# Side-chain requirements for a nanobody against a tail terminator

The target was a tail terminator, a type of protein that caps the growing tail of a bacteriophage. Its binding site comprised a largely acidic helical face and the strands beside it. All structures and binding outcomes described here were predicted by computation, and none was measured in an assay.

Target sequence: MPRLNVMGELREILESALGGVPVRVDLPGERPGTVVVVRRCGGARQDALVDSPQVEVLMWAPTEAEAEGLAERVGDAMSRLPFTRGFCACEELEMRTDYDYVARSPRWYALYRLKTFQPKEG

Starting nanobody, numbered sequentially rather than by an antibody scheme: QVQLQESGGGLVQAGGSLRLSCTVSGRLRFSSAIGWFRQAAGKGREFVAAMRWSSGRTYHTDSVKGRFTISKDSAKNTMYLQMNSLKPEDTAVYYCAHSNFMSGGMPESEVLNWGQGTQVTVSS

Predicted starting complex, target first:
């Protein structure tokens, strides 16, 4: 594999870790009551092998208690990310409540700075 | 760097109570948890109880559930383990532990920082 699809891999890692909670890379038109959205919001590629993406994680749930629990589970999964092939570091920059007034839904917001490494072609 | 300091260990008769303290310093993440492990003489370290620092959500191993209560004083950055109805098998060195990961408890392999330990001895 010549390239790591950072956002696709992150989506899959989080979806596996969260067991039954949908994880998306775009806001869905018909949003489940519990859903996580991951998206790149910044960062720079340093060279062909090293990338430093900034990633937002948005976490909706039907109640504030469930949203906070979901944020804890996302935090757990992200803390283990540096032990995953292609991910070298994960720094938590923000984690806070972020109520969604349009959807009238509890929501949490997280911001991470990652460091990723493209494996050499073998 | 997270640093942990335990206190409150000692000798107590079976059926008695004891309260352990763990003072926490350093920067914690949202997912950070502080908890307790114990190690009886000649045995491995086993998980006892832990708390998510931010939310206060707690986890206890089955053998202490209902007898041990974990709590915190955020103003003093101190976590407590209240141990009631103590039994001789609770005799161990108790260690405060820090991790940024929990899944039904705190896995020992995920512990990032340990305290120095405090001895608890429960006599018959």
């Amino acid at each position: 594999m010549p390239r790591l699809n950072v956002m696709g891999e992150l989506r899959e890692i989080l979806e596996s870790a969260l067991g039954g909670v949908p994880v998306r890379v775009d806001l869905p038109g018909e949003r489940p009551g519990t859903v996580v959205v991951v998206r790149r919001c910044g960062g720079a590629r340093q060279d062909a092998l090293v990338d430093s993406p900034q990633v937002e994680v948005l976490m909706w749930a039907p109640t504030e208690a469930e949203a906070e629990g979901l944020a804890e589970r996302v935090g757990d999964a992200m803390s283990r990310l540096p032990f995953t092939r292609g991910f070298c570091a994960c720094e938590e920059l923000e984690m806070r409540t972020d109520y969604d007034y349009v959807a009238r839904s509890p929501r949490w917001y997280a911001l991470y700075r990652l460091k990723t490494f493209q494996p050499k072609e073998g | 760097q997270v640093q942990l300091q335990e206190s409150g260990g000692g000798l107590v008769q079976a059926g008695g109570s004891l309260r352990l303290s763990c003072t926490v310093s350093g920067r914690l993440r949202f997912s950070s948890a502080i908890g307790w492990f114990r190690q009886a003489a000649g045995k491995g370290r086993e998980f006892v109880a832990a708390m998510r620092w931010s939310s206060g959500r707690t986890y206890h191993t089955d053998s202490v559930k209902g007898r041990f209560t974990i709590s915190k004083d955020s103003a003093k950055n101190t976590m407590y383990l209240q141990m009631n109805s103590l039994k001789p098998e609770d005799t161990a060195v108790y260690y405060c532990a820090h991790s940024n990961f929990m899944s039904g408890g705190m896995p020992e392999s995920e512990v990032l920082n340990w305290g120095q330990g405090t001895q608890v001895t429960v006599s018959s």

In the starting model, the binder's CDR1 lay against both helix and strands, its CDR2 faced target E72 and D76, and its CDR3 met target D76, S79 and R80. Each new design was made from the best design so far and compared with it.

## 1. Design with M102→L

The edit M102→L in CDR3 was predicted to improve binding relative to the starting design, and it was carried forward. Both residues hydrogen-bonded to target D76 through the backbone, so the local contact did not explain the gain. Elsewhere, binder R29 and S31 gained hydrogen bonds to target E92, while binder S31 and R52 ceased to pack against target G75 and E72, respectively.

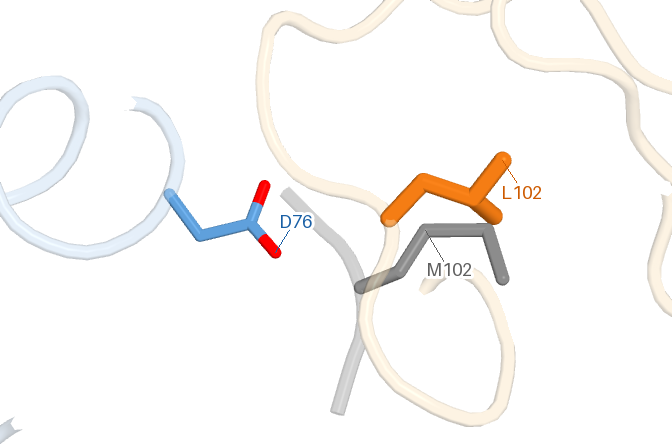
M102→L beside target D76, with the old side chain in gray, the new one in orange and the target in blue. Only one of the repeated predictions is pictured each time, with dashes for its possible hydrogen bonds; the text goes by what most predictions agree on, which may be fewer bonds.

## 2. Design with S55→R and N100→Y

When S55→R and N100→Y were introduced, the prediction was a severe impairment of binding. In CDR2, S55 had hydrogen-bonded to target E72, while N100 in CDR3 had only grazed target G75, D76 and S79. The variant could not be placed reliably and was dropped. Either larger side chain may have crowded the helix, but their effects could not be separated.

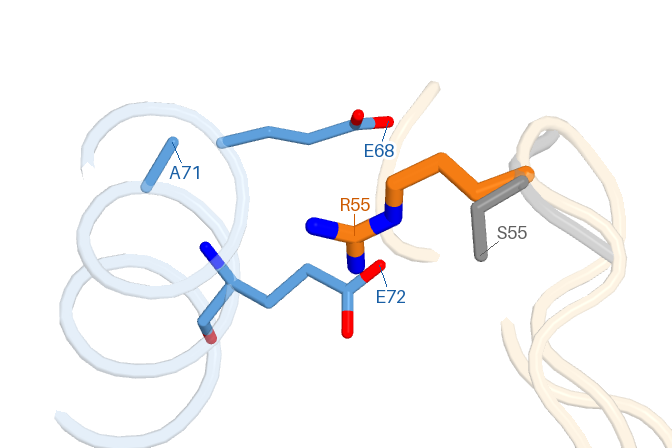
S55→R, laid onto the earlier design's pose, near target E68, A71 and E72.

## 3. Design with S103→T

Predicted binding after S103→T was reduced, and serine was retained. This CDR3 residue had made only marginal contact with target D76, and the variant's position was uncertain. A branched side chain may have suited the loop less well, although the contacts offered no clear explanation.

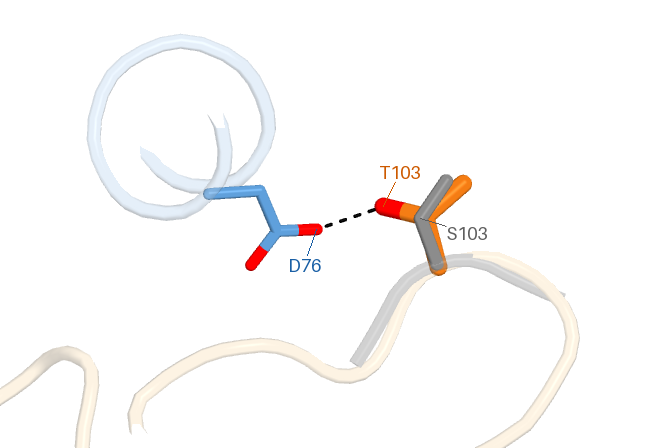
S103→T beside target D76.

## 4. Design with E110→D

The edit E110→D was predicted to weaken binding greatly relative to the best design so far, and it was set aside. In CDR3, E110 had packed against target R80 and formed a salt bridge with it. Aspartate preserved the charge but shortened the reach, which may have mattered in this design, though no dependable model of the complex emerged to confirm it.

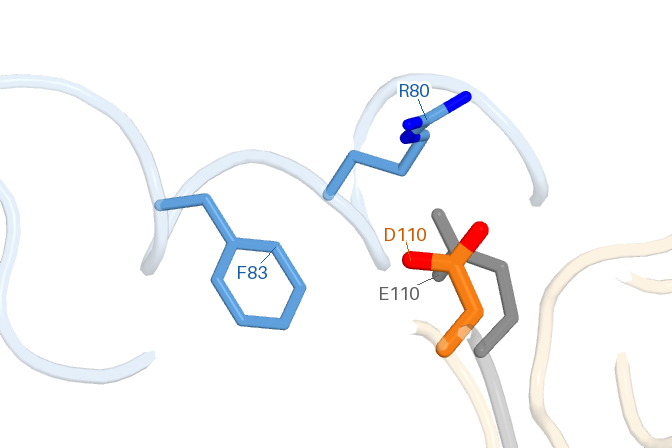
E110→D with target R80 and F83.

## 5. Design with L102→Y

With L102→Y introduced, the computed verdict was a large impairment, so leucine stayed. Its backbone had hydrogen-bonded to target D76, a bond that tyrosine could in principle also make. The variant nevertheless lacked a convincing placement, perhaps because CDR3 could not accommodate the aromatic ring.

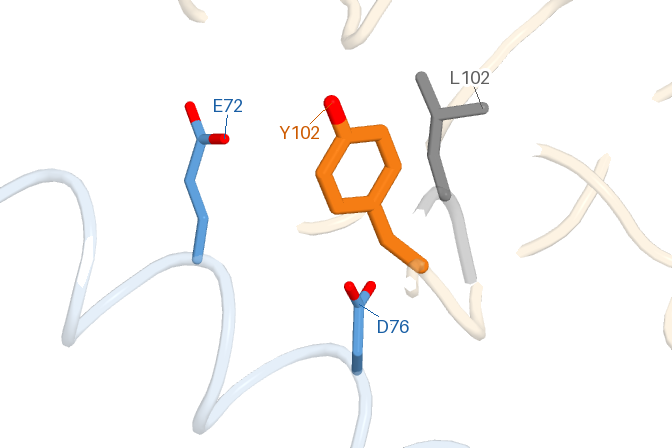
L102→Y, laid onto the earlier design's pose, near target E72 and D76.

## 6. Design with R29→P

Modelled binding after R29→P was sharply reduced, and the edit was discarded. In CDR1, R29 had formed a salt bridge with target E91 and a hydrogen bond to the backbone of target E92. Proline could offer neither and would also restrict the loop's backbone, which may explain why the binding mode became uncertain.

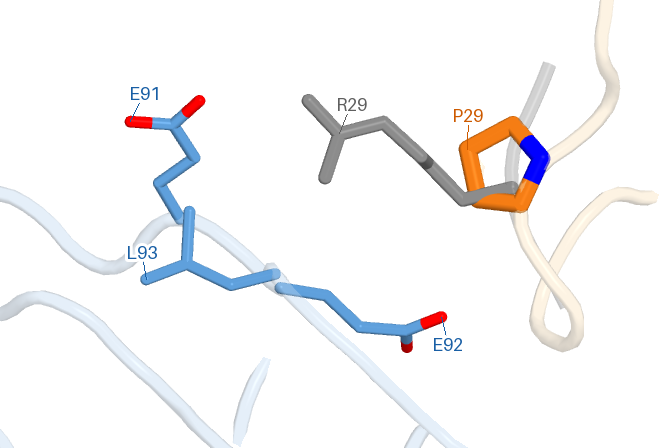
R29→P beside target E91, E92 and L93.

## 7. Design with F30→M

The edit F30→M left predicted binding far weaker than in the best design so far and was rejected. In CDR1, F30 had packed against target A71, E72, M95 and W108, with a backbone hydrogen bond to target E92. The variant had no reliable pose. Hydrophobicity alone seemed insufficient, since flexible methionine probably could not fill the space between helix and strands as a flat ring did.

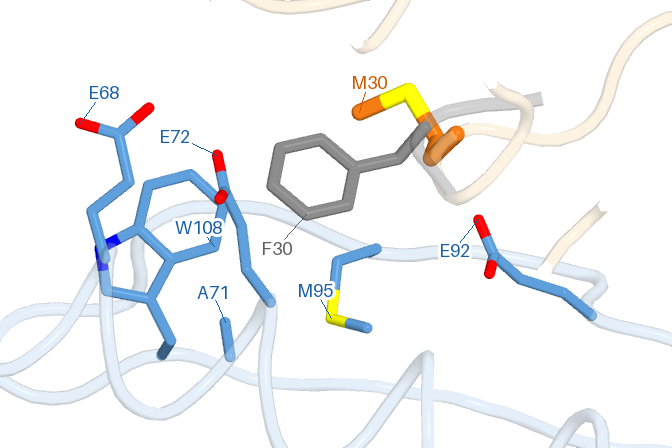
F30→M, laid onto the earlier design's pose, among target A71, E72, E92, M95 and W108.

## 8. Design with R29→I and S109→E

When R29→I and S109→E were introduced, the prediction was an improvement, and both were carried forward. Binder I29 packed against target E92, replacing the arginine's salt bridge to target E91 and hydrogen bond to the E92 backbone. Binder R52 also regained its packing against target E72. Position 109 in CDR3 made no persistent target contact before or after. The arginine's polar contacts thus appeared dispensable, but neither edit could be credited alone.

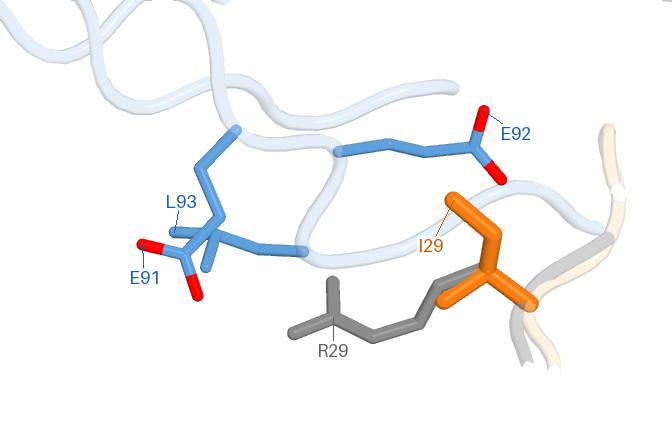
R29→I beside target E91, E92 and L93.

## 9. Design with N100→K

Computed binding after N100→K was greatly reduced, so asparagine was kept. It had lightly touched target G75, D76 and S79, whereas lysine brushed only S79. Binder S31 exchanged its hydrogen bonds to target E92 for bonding to target S79, and binder E110 lost its salt bridge to target R80. The long, charged side chain apparently disturbed the interface well beyond its own position.

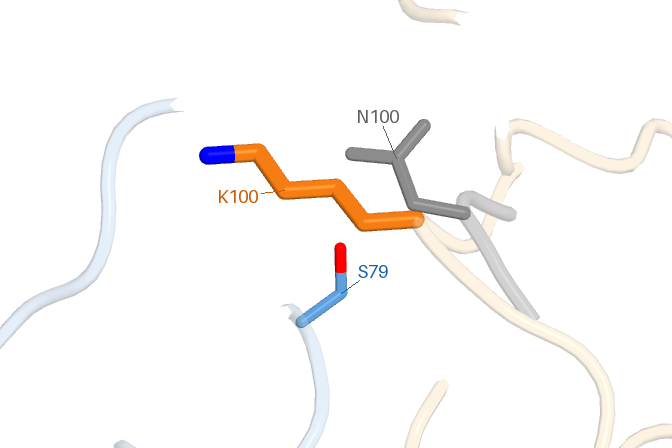
N100→K beside target S79.

## 10. Design with R52→V

The edit R52→V was predicted to weaken binding severely relative to the best design so far and was not retained. In CDR2, R52 had lain against target E72 and formed a salt bridge with target D76. Valine had neither the length nor the charge for this acidic patch, a likely reason why the variant could not be positioned with confidence.

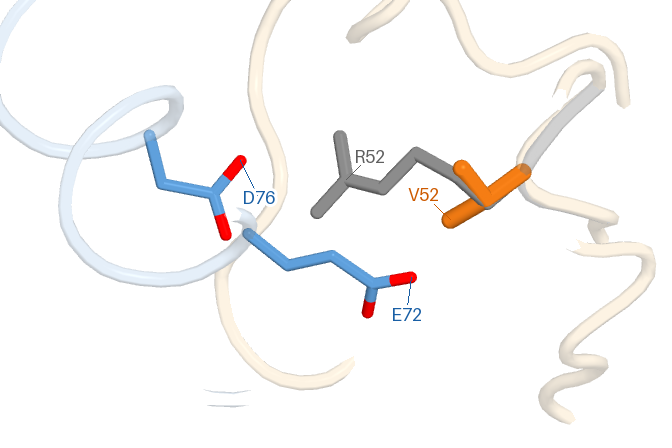
R52→V, laid onto the earlier design's pose, near target E72 and D76.

## 11. Design with E110→D

When E110→D was introduced into the design now carrying I29 and E109, the predicted verdict was improvement, and the edit was kept. Aspartate preserved the salt bridge to target R80 without the glutamate's packing, which did not itself explain a gain. The same edit had fared far worse in design 4, so its effect depended on R29→I, S109→E or both. The adjacent E109 may have altered how CDR3 presented the shorter acid.

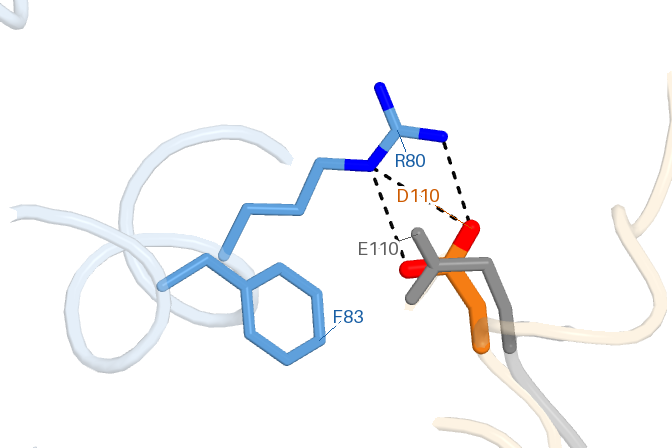
E110→D with target R80 and F83.

## 12. Design with R52→H

Predicted binding after R52→H fell steeply, and arginine remained. Histidine, shorter and mostly uncharged at neutral pH, was unlikely to reproduce the packing against target E72 and the salt bridge to target D76. As with valine, no trustworthy complex was obtained, suggesting a need for both reach and positive charge.

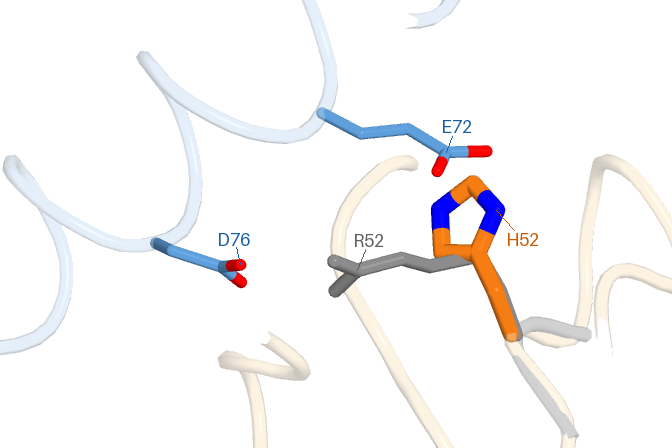
R52→H, laid onto the earlier design's pose, near target E72 and D76.

## 13. Design with S55→T

The edit S55→T improved modelled binding relative to the best design so far and was carried forward. Threonine kept the serine's hydrogen bond to target E72 and added packing against target E68 and E72. Binder S103 also gained a backbone hydrogen bond to target D76. The extra methyl group probably filled a small gap without sacrificing the hydroxyl.

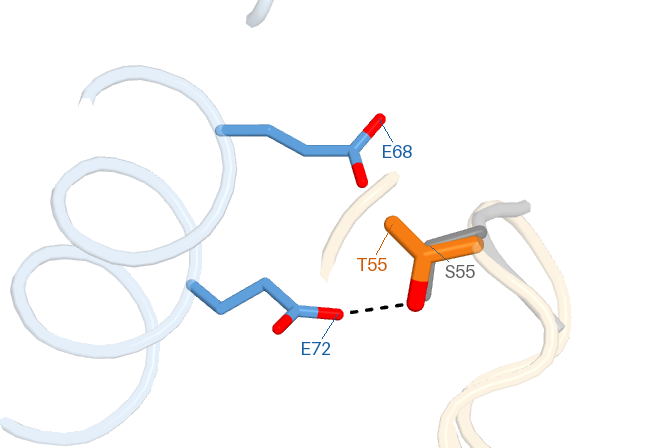
S55→T beside target E68 and E72.

## 14. Design with S103→D

With S103→D introduced, the prediction was essentially no change, and serine stayed. Its backbone had hydrogen-bonded to target D76, whereas aspartate brought a like charge close to that residue. Repulsion might have been expected to carry a cost, and the contacts did not explain the tolerance.

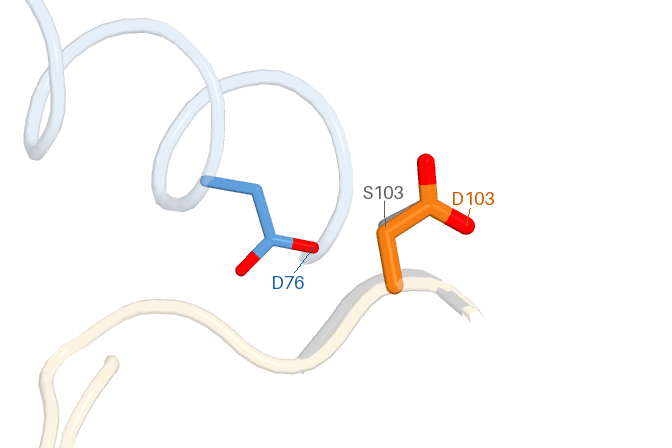
S103→D beside target D76.

## 15. Design with F30→D and T55→V

Computed binding after F30→D and T55→V was much reduced, and neither edit was kept. Aspartate put a charge where the ring had met target A71, E72, M95 and W108, while valine removed the hydroxyl that had bonded to target E72. The variant had no well-defined pose. Both changes were plausibly harmful, but neither was tested alone.

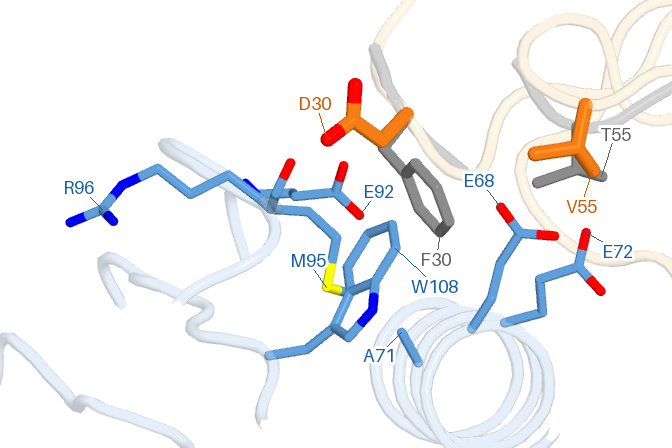
F30→D and T55→V, laid onto the earlier design's pose, near target E68, A71, E72, M95 and W108.

## 16. Design with F30→L and T55→Q

The edits F30→L and T55→Q were predicted to weaken binding greatly relative to the best design so far, and both were discarded. Leucine lacked the flat ring that had rested against target M95 and W108, and glutamine may have been too long for threonine's place beside target E68 and E72. The complex could not be modelled reliably, and the loss could not be assigned to either edit.

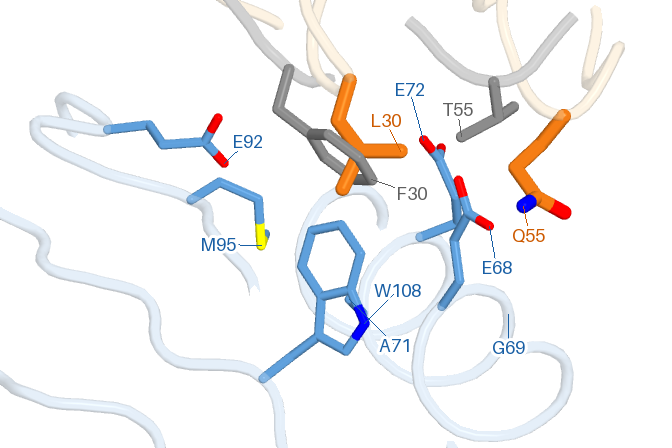
F30→L and T55→Q near target E68, A71, E72, M95 and W108.

## The final design and the target's preferences

Design 13 was the best overall, combining R29→I, S55→T, M102→L, S109→E and E110→D. Its predicted binding was far better than that of the starting nanobody, and its interface was modelled with confidence.

Final sequence: QVQLQESGGGLVQAGGSLRLSCTVSGRLIFSSAIGWFRQAAGKGREFVAAMRWSTGRTYHTDSVKGRFTISKDSAKNTMYLQMNSLKPEDTAVYYCAHSNFLSGGMPEEDVLNWGQGTQVTVSS

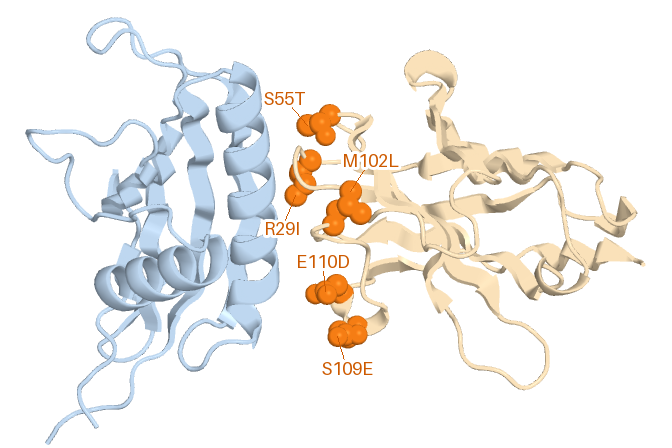
The final complex, with the target in pale blue, the binder in pale orange and the side chains that differ from the start as orange spheres.

In CDR1, the predictions favored an aromatic F30 against target A71, E72, M95 and W108, flanked by I29 and S31 on target E92. In CDR2, they favored a long, positive R52 at target E72 and D76, with a small, hydroxyl-bearing T55 at target E68 and E72. In CDR3, they favored a compact N100 by target S79, L102 and S103 with their backbones bonded to target D76, and an acid at binder position 110 paired with target R80. The preferred length of that acid depended on the rest of the binder. Binder R57, on target E72, and binder F101, on target D76 and R80, also formed part of the interface but were never varied.

The predictions argued against replacing binder F30 or R52, and against proline at position 29, tyrosine at 102 or threonine at 103. Designs with long or bulky side chains at binder positions 55 or 100 also fared poorly, although only N100→K was tested in isolation.